# Shaping a minibinder against 5'-nucleotidase

A phenylalanine on one helix of the target, 5'-nucleotidase from Enterobacteriaceae, offers its ring to a cluster of side chains from a 67-residue minibinder. Nearby, a target strand pairs with the binder's fourth strand. All structures and outcomes here are computed, and none has been tested at the bench.

Target sequence: MAQKYLQRILLVNDDGIDAPGIKLLERVAKQLADEVWVVAPATDKSGVANSVSLREPVRVEQRAERRYAVHGTPADCVTMAVRQLMKECPPQLILSGINNGSNIGFETFLSGTVGAAITGLLLGVPSVALSQDKRPEDAVNWRTADAFCLPVLESFISRRVSTEC

Starting binder: MKKIEEKEVEVDGKEYIMKIELDEEDSELIVEVYDLDDDDDDPELEIIILDNKENLEKLVSYLMSVL

Structure prediction before any mutation:
Amino acid sequence: MAQKYLQRILLVNDDGIDAPGIKLLERVAKQLADEVWVVAPATDKSGVANSVSLREPVRVEQRAERRYAVHGTPADCVTMAVRQLMKECPPQLILSGINNGSNIGFETFLSGTVGAAITGLLLGVPSVALSQDKRPEDAVNWRTADAFCLPVLESFISRRVSTEC
Amino acid sequence: MKKIEEKEVEVDGKEYIMKIELDEEDSELIVEVYDLDDDDDDPELEIIILDNKENLEKLVSYLMSVL
């Protein structure tokens, strides 16, 4: 196996840690980096402590090695990952997605998916937001993402992302 | 400020159109993939690249210009 392009990629999303889009993205990222970290909003609807106080610490649950559920926003996931969980070995790239719904429309542009990528960039980490077409719920498929995410990200990484190890 | 490149791409016998939006320095900002078998005008996959603050500033400027 050829050497991976990167050492560490961070995955975040808006849809939650168990969503199919981030699972697909994880399969792609594992082909690009030695370590893949998943830090994403908890899908547990009973744990809503993150809506209580602006100064309350964000709750984080470790679900597995390099996999954390955060009781907070997608931006909270990025901040927690970069500033706390990965502070000794920061990620070289952040991938936010894959969101089930467009990121290009005006309201979708301000979505949590894009917001997490912006947060990552502002913390000094190159970031990418990924979304797929919004379709009726019974017609959602992932074929295009399965075909294109890897080659597009490979091309981007090889040209525009530092590979320092 | 933006330039759009298109190319046809075949994957596993299926044809797609890939549109790449570039800034003035030919850096990729947005990649959109269209499924040619789909009658929908919307892209199947959209990828927004935020690898430096200059690209973020250009994206914001673009959005301000279309509001």

That phenylalanine is F148. Every target residue discussed is numbered above 100; lower numbers belong to the binder. Each variant is built on, and compared with, the best design so far.

## D40S and N55S

What do serines do in the binder's acidic loop and helix?

Result: D40S with N55S leaves predicted binding unchanged, and neither is kept. S40 removes a negative charge near target D133, while position 55 trades a glancing contact with R160 for one with L121. Any repulsion relieved seems minor.

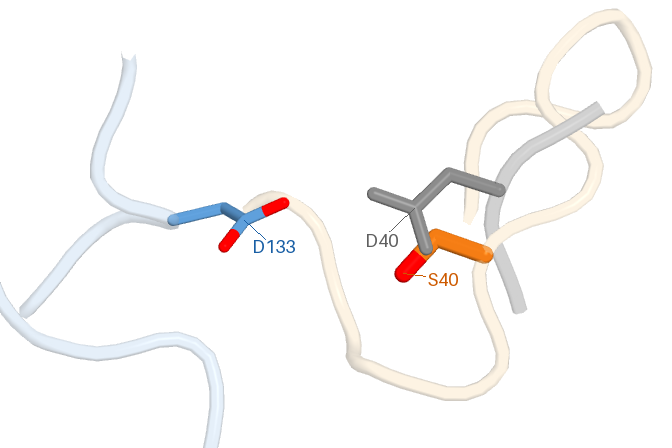
D40S beside target D133, with the old side chain gray, the new one orange and target residues blue. Throughout, dashed lines are the polar contacts of just the one model drawn; some don't hold up in repeat predictions, and the text doesn't count them.

## V66N

Does a polar residue near the end of the binder's helix matter?

Result: V66N is predicted to strengthen binding and is carried forward. Neither side chain contacts the target consistently, so the effect appears indirect. Binder L59, initially against target F109, now meets S155, suggesting that the helix shifts. L50 gains contact with L121 and D51 rests against R160, although other contacts, including the E28 salt bridge to R159, disappear.

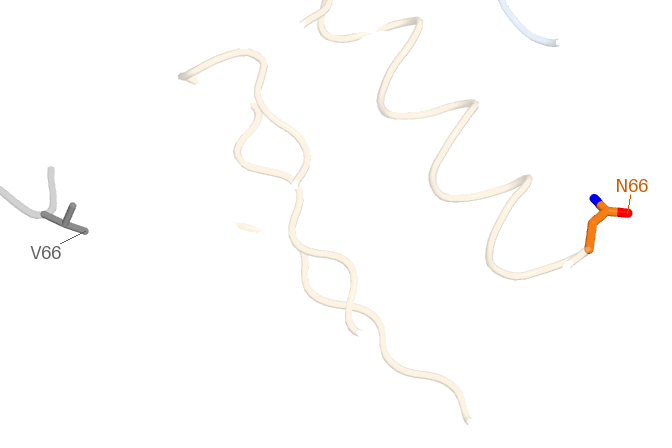
V66N, with the old binder overlaid on the new pose and no target residue near enough to draw.

## V11F and I49V

Can one hydrophobic side chain grow while another shrinks?

Result: V11F with I49V brings a large predicted loss and is dropped. F11 keeps target A147 but loses F148, and the shorter V49 keeps F156 but loses V128. Either change could loosen the hydrophobic fit.

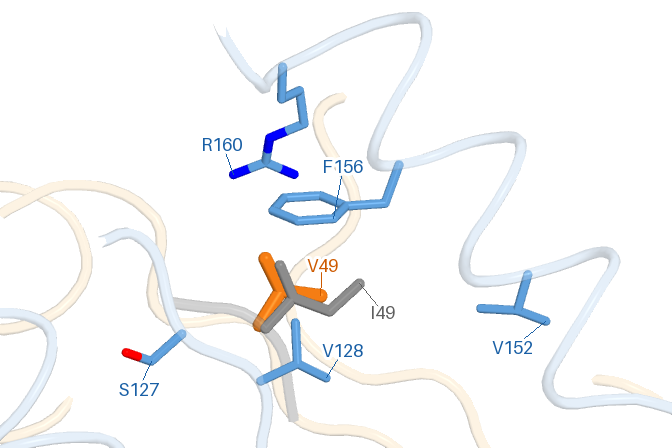
I49V among target S127, V128, V152, F156 and R160.

## I48Y and I49T

How does the pairing strand respond to hydroxyl groups?

Result: I48Y with I49T is computed to be unfavorable and is set aside. Y48 retains the backbone hydrogen bond to target A129, and T49 still meets V128 and F156, where a polar group may be poorly suited. Binder Y62 also loses contact with R159.

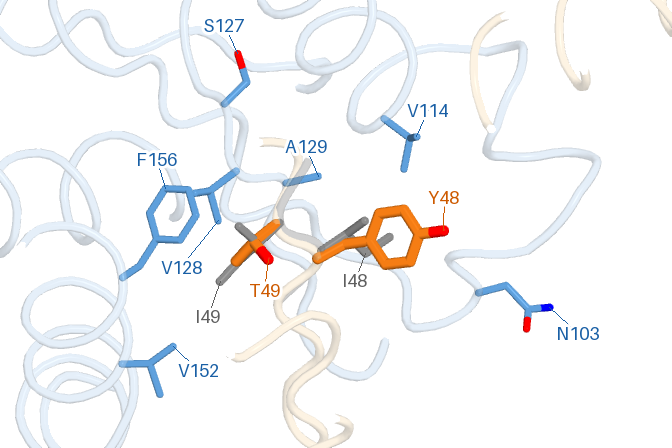
I48Y and I49T near target V114, V128, A129 and F156.

## E28R and E44D

What follows from reversing one charge and shortening another acidic side chain?

Result: Predicted binding is unchanged by E28R with E44D, so neither is adopted. R28 grazes target T108, whereas E28 had no lasting partner. D44 loses the salt bridge to R135 but hydrogen-bonds to T144, and binder E46 adds hydrogen bonds to S102 and S131. These exchanges may cancel.

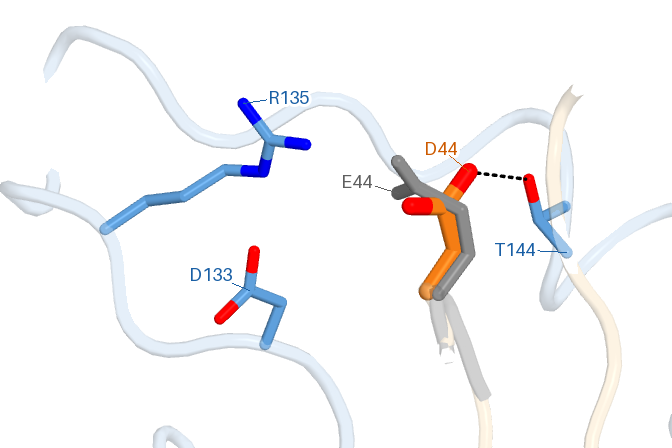
E44D with target D133, R135 and T144.

## E28W and E46Y

Do aromatic rings suit these glutamate positions?

Result: With E28W and E46Y, predicted affinity falls, and both are discarded. W28 newly reaches target V152, S155 and R159, while Y46 keeps the backbone bond to S131. Binder L59 loses S155 and F156, so the tryptophan may compete with the binder's own helix for this surface.

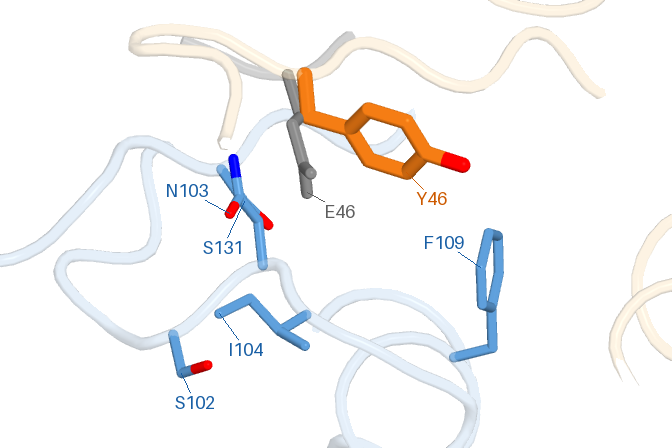
E46Y near target S102, N103, I104, F109 and S131.

## V9A, D51N and N55S

What happens when two side chains shrink and an acid becomes an amide?

Result: V9A, D51N and N55S together reduce predicted binding and are not kept. A9 still touches target F148, and S55 gives up only a faint contact with R160. N51 stays against F156 but loses the salt bridge to R160, a plausible cost that this combination cannot isolate.

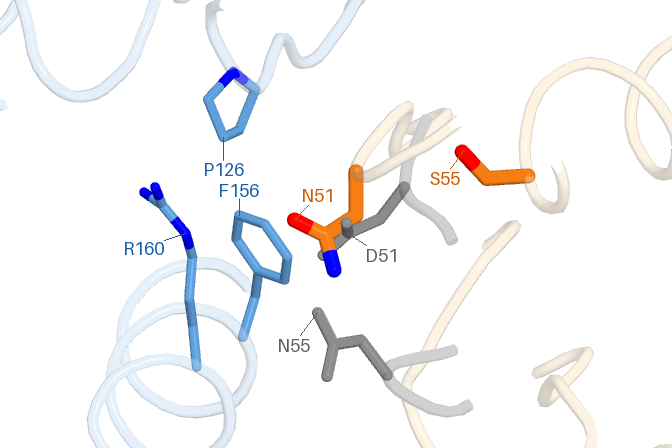
D51N and N55S with target P126, F156 and R160.

## L45A, I48M and Y62Q

How does reshaping both the pairing strand and the helix play out?

Result: L45A, I48M and Y62Q are computed to be strongly unfavorable and are rejected. L45 nestled against target T144, A145 and C149, whereas alanine only skims the surface and probably leaves a gap. M48 adds contacts with F106 and V114, and Q62 trades R159 for a hydrogen bond to S158, evidently without making up the difference.

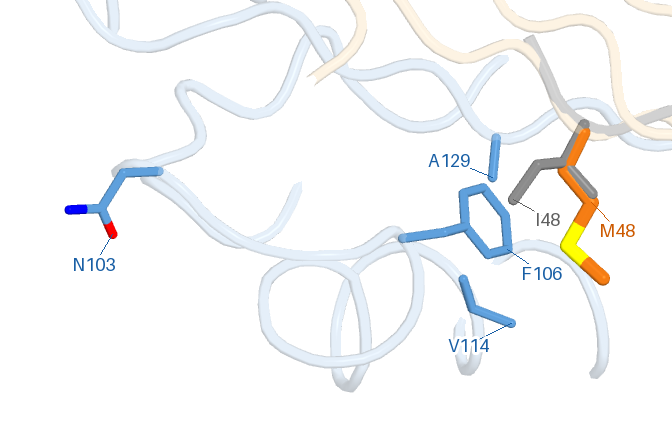
I48M among target N103, F106, V114 and A129.

## D42Y, D51L and L59F

What does a more hydrophobic surface do?

Result: Predicted affinity falls sharply with D42Y, D51L and L59F, and none is retained. Y42 removes a like charge near target D133 but finds no partner. L51 cannot form the R160 salt bridge, and F59 loses the leucine's contacts with S155 and F156, perhaps because the ring does not fit.

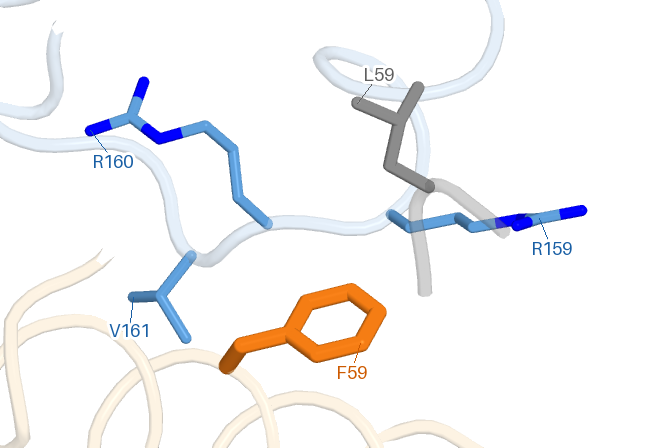
L59F near target R159, R160 and V161, with the old binder overlaid on the new pose.

## V33I and E44F

Is there room for more bulk around target T144?

Result: V33I with E44F is predicted to weaken binding and is dropped. I33 keeps F148 but loses T144. F44 preserves the backbone bond to D133 while giving up the R135 salt bridge. The E44D variant lost that bridge without a net penalty, so added bulk is the likelier cause.

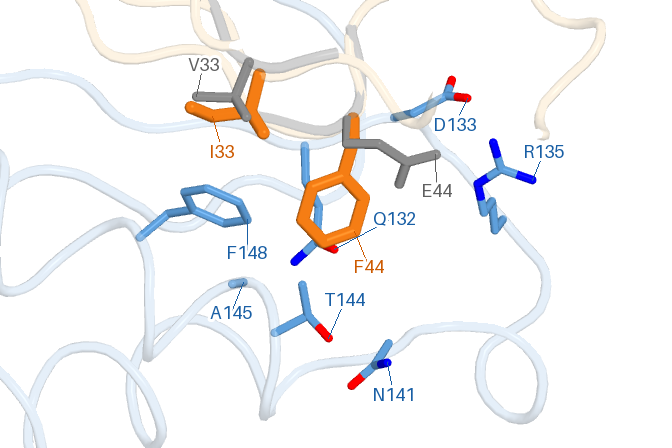
E44F and V33I near target D133, R135, T144 and F148.

## K58F and L59A

What if the helix carries a ring next to a very small side chain?

Result: K58F with L59A gives a predicted gain and becomes the best design so far. F58 lies against target R159, which the lysine only brushed, and A59 maintains contact with S155 and F156. Binder E54 also forms a salt bridge to R159. An aromatic face plausibly suits arginine better than another positive charge does, and alanine may let the helix settle closer, but their effects cannot be separated.

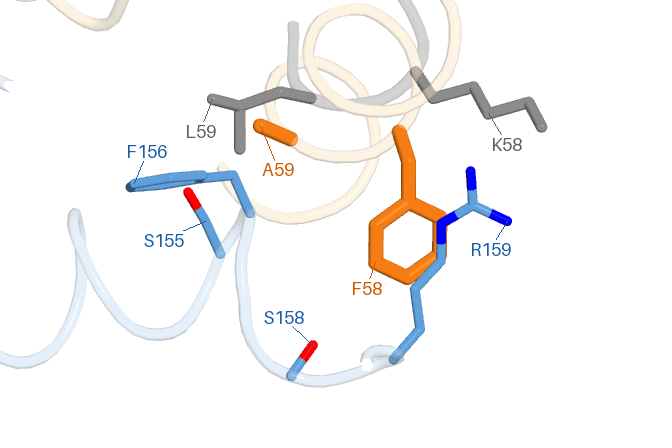
K58F and L59A with target S155, F156, S158 and R159.

## E44N

Does position 44 need its charge?

Result: E44N leaves predicted affinity about level and is not adopted on its own. Asparagine keeps the backbone bond to target D133 and the contact with T144. It gives up both attraction to R135 and repulsion from D133, which may balance. Binder D35 gains a salt bridge to R143.

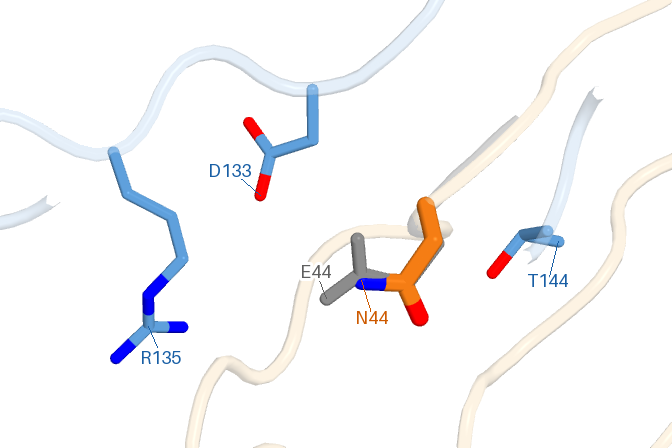
E44N beside target D133, R135 and T144.

## E44N, L63I and L67V

How does the same substitution fare alongside two changes near the binder's C-terminus?

Result: Predicted binding is improved by E44N, L63I and L67V, and all are carried forward. N44 behaves as before. I63 keeps target S155 but releases V152, while V67 reaches F148 and V152 as well as the P151 that leucine touched. Since E44N alone is neutral, the gain probably involves the C-terminal pair fitting this hydrophobic patch more closely.

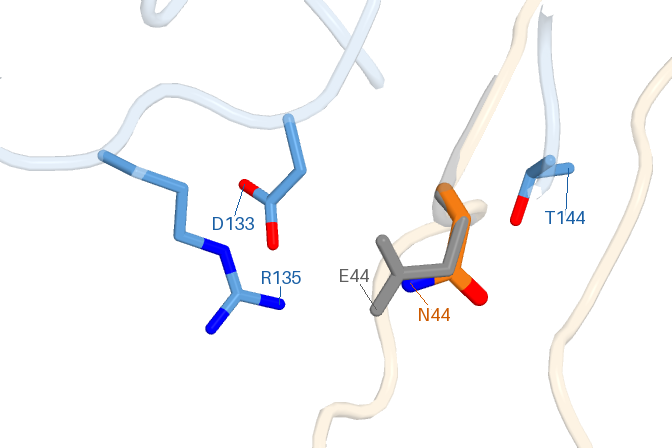
E44N in this variant, with target D133, R135 and T144.

## D26A

Does an aspartate in an outlying loop contribute?

Result: D26A makes no appreciable difference to predicted binding and is not kept. Neither residue engages the target consistently, which probably explains the indifference.

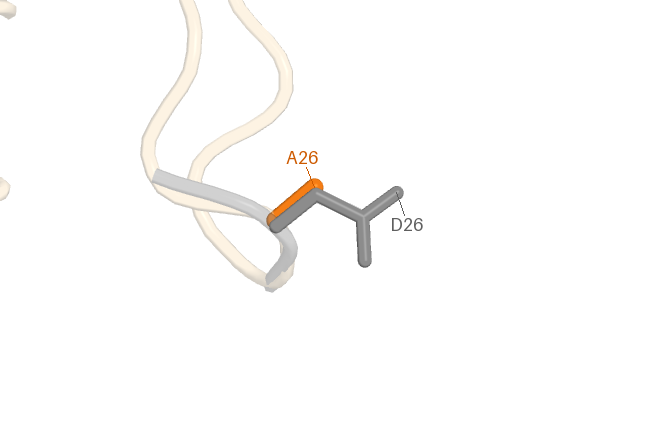
D26A, with no target residue within drawing distance.

## D37A and D42N

What comes of thinning the acidic loop's charge?

Result: D37A with D42N is computed to be neutral, so the aspartates stay. A37 brushes target R143, where D37 had no regular contact, and N42 replaces a like-charge encounter with D133 by a light touch. These charges appear to matter little.

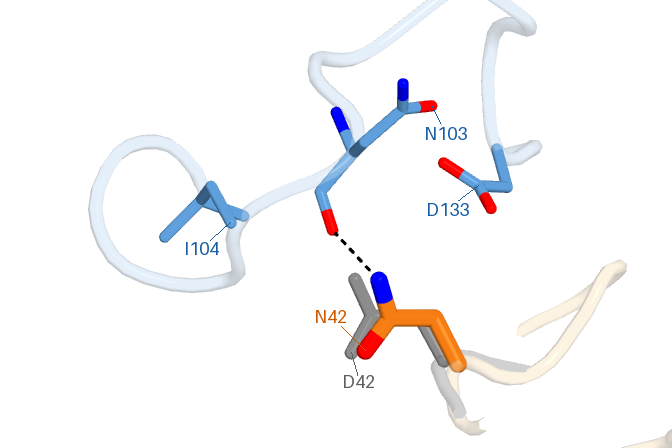
D42N near target N103, I104 and D133.

## E32R and D41P

What do a charge reversal and a loop proline change?

Result: Predicted affinity holds steady with E32R and D41P, and neither is retained. Both positions lack lasting target contacts before and after. Binder D40 and D42 gain contacts with R135, perhaps because proline reshapes the loop, but no net benefit follows.

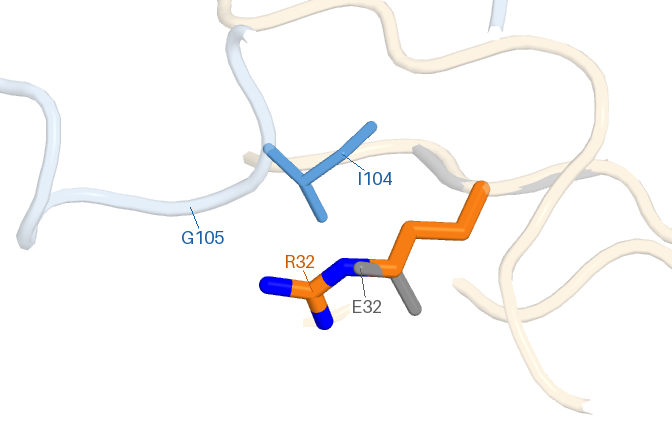
E32R with target I104 and G105.

## D40S

How does this serine behave by itself?

Result: D40S leaves predicted binding unchanged and is passed over. Serine removes the like charge near target D133 and only grazes D133 and R135, again suggesting that the repulsion is weak.

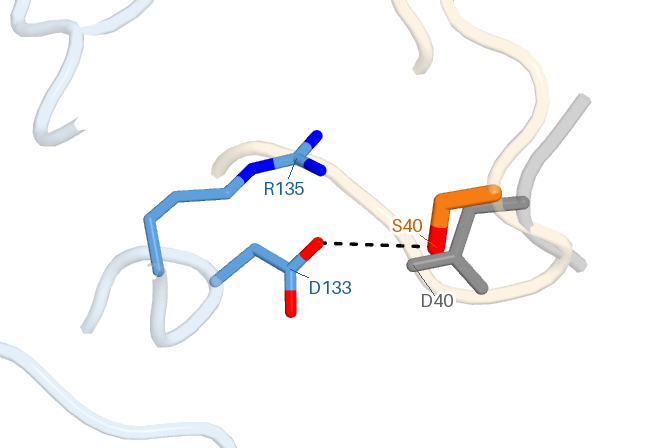
D40S beside target D133 and R135.

## V33F and D40S

What if the serine is paired with a ring facing target F148?

Result: V33F with D40S produces a predicted loss and is discarded. S40 sits clear of the target. F33 adds V152 to the valine's contacts with T144 and F148, but binder V31 loses V152 and I63 loses S155. Because D40S alone is neutral, the ring is the likely cause, possibly by crowding its neighbors.

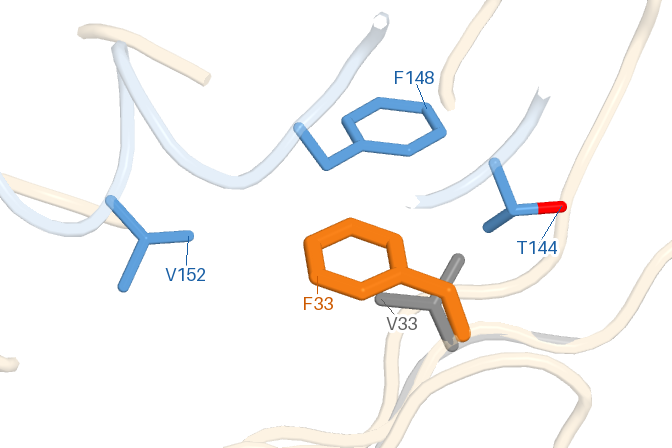
V33F with target T144, F148 and V152.

## The final design

The best design overall combines E44N, K58F, L59A, L63I, V66N and L67V, for a large predicted gain in binding over the start.

Final binder: MKKIEEKEVEVDGKEYIMKIELDEEDSELIVEVYDLDDDDDDPNLEIIILDNKENLEFAVSYIMSNV

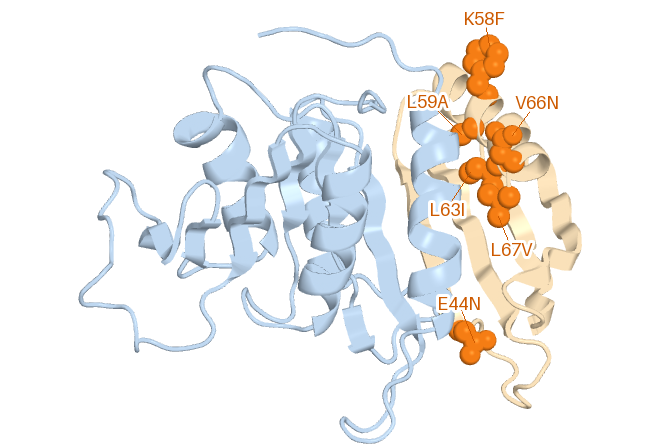
The final complex, with the target pale blue, the binder pale orange and side chains that differ from the start as orange spheres.

## What this target wants from a binder

The predictions favor a paired strand flanked by closely fitted hydrophobic side chains. Binder positions 44, 46, 48 and 50 make backbone hydrogen bonds to target D133, S131, A129 and S127, while L45, I47, I49 and L50 supply aliphatic packing. Target F148 is surrounded by Y16 and by compact valines at 9, 11, 33 and 67.

At the other end of that target helix, the favored arrangement has an aspartate at 51 for R160, aromatic rings at 58 and 62 for R159, and a small residue at 59 against F156. Asparagine is preferred to valine at 66, apparently for indirect reasons, and position 44 accepts an acid or a small amide.

The predictions disfavor variants that shorten 45 or 49, remove the charge at 51, enlarge 33, or place rings at 11, 28, 44, 46, 48 or 59, although these warnings come from combined substitutions. Removing charges from the binder's acidic loop between positions 37 and 42 brings no predicted benefit.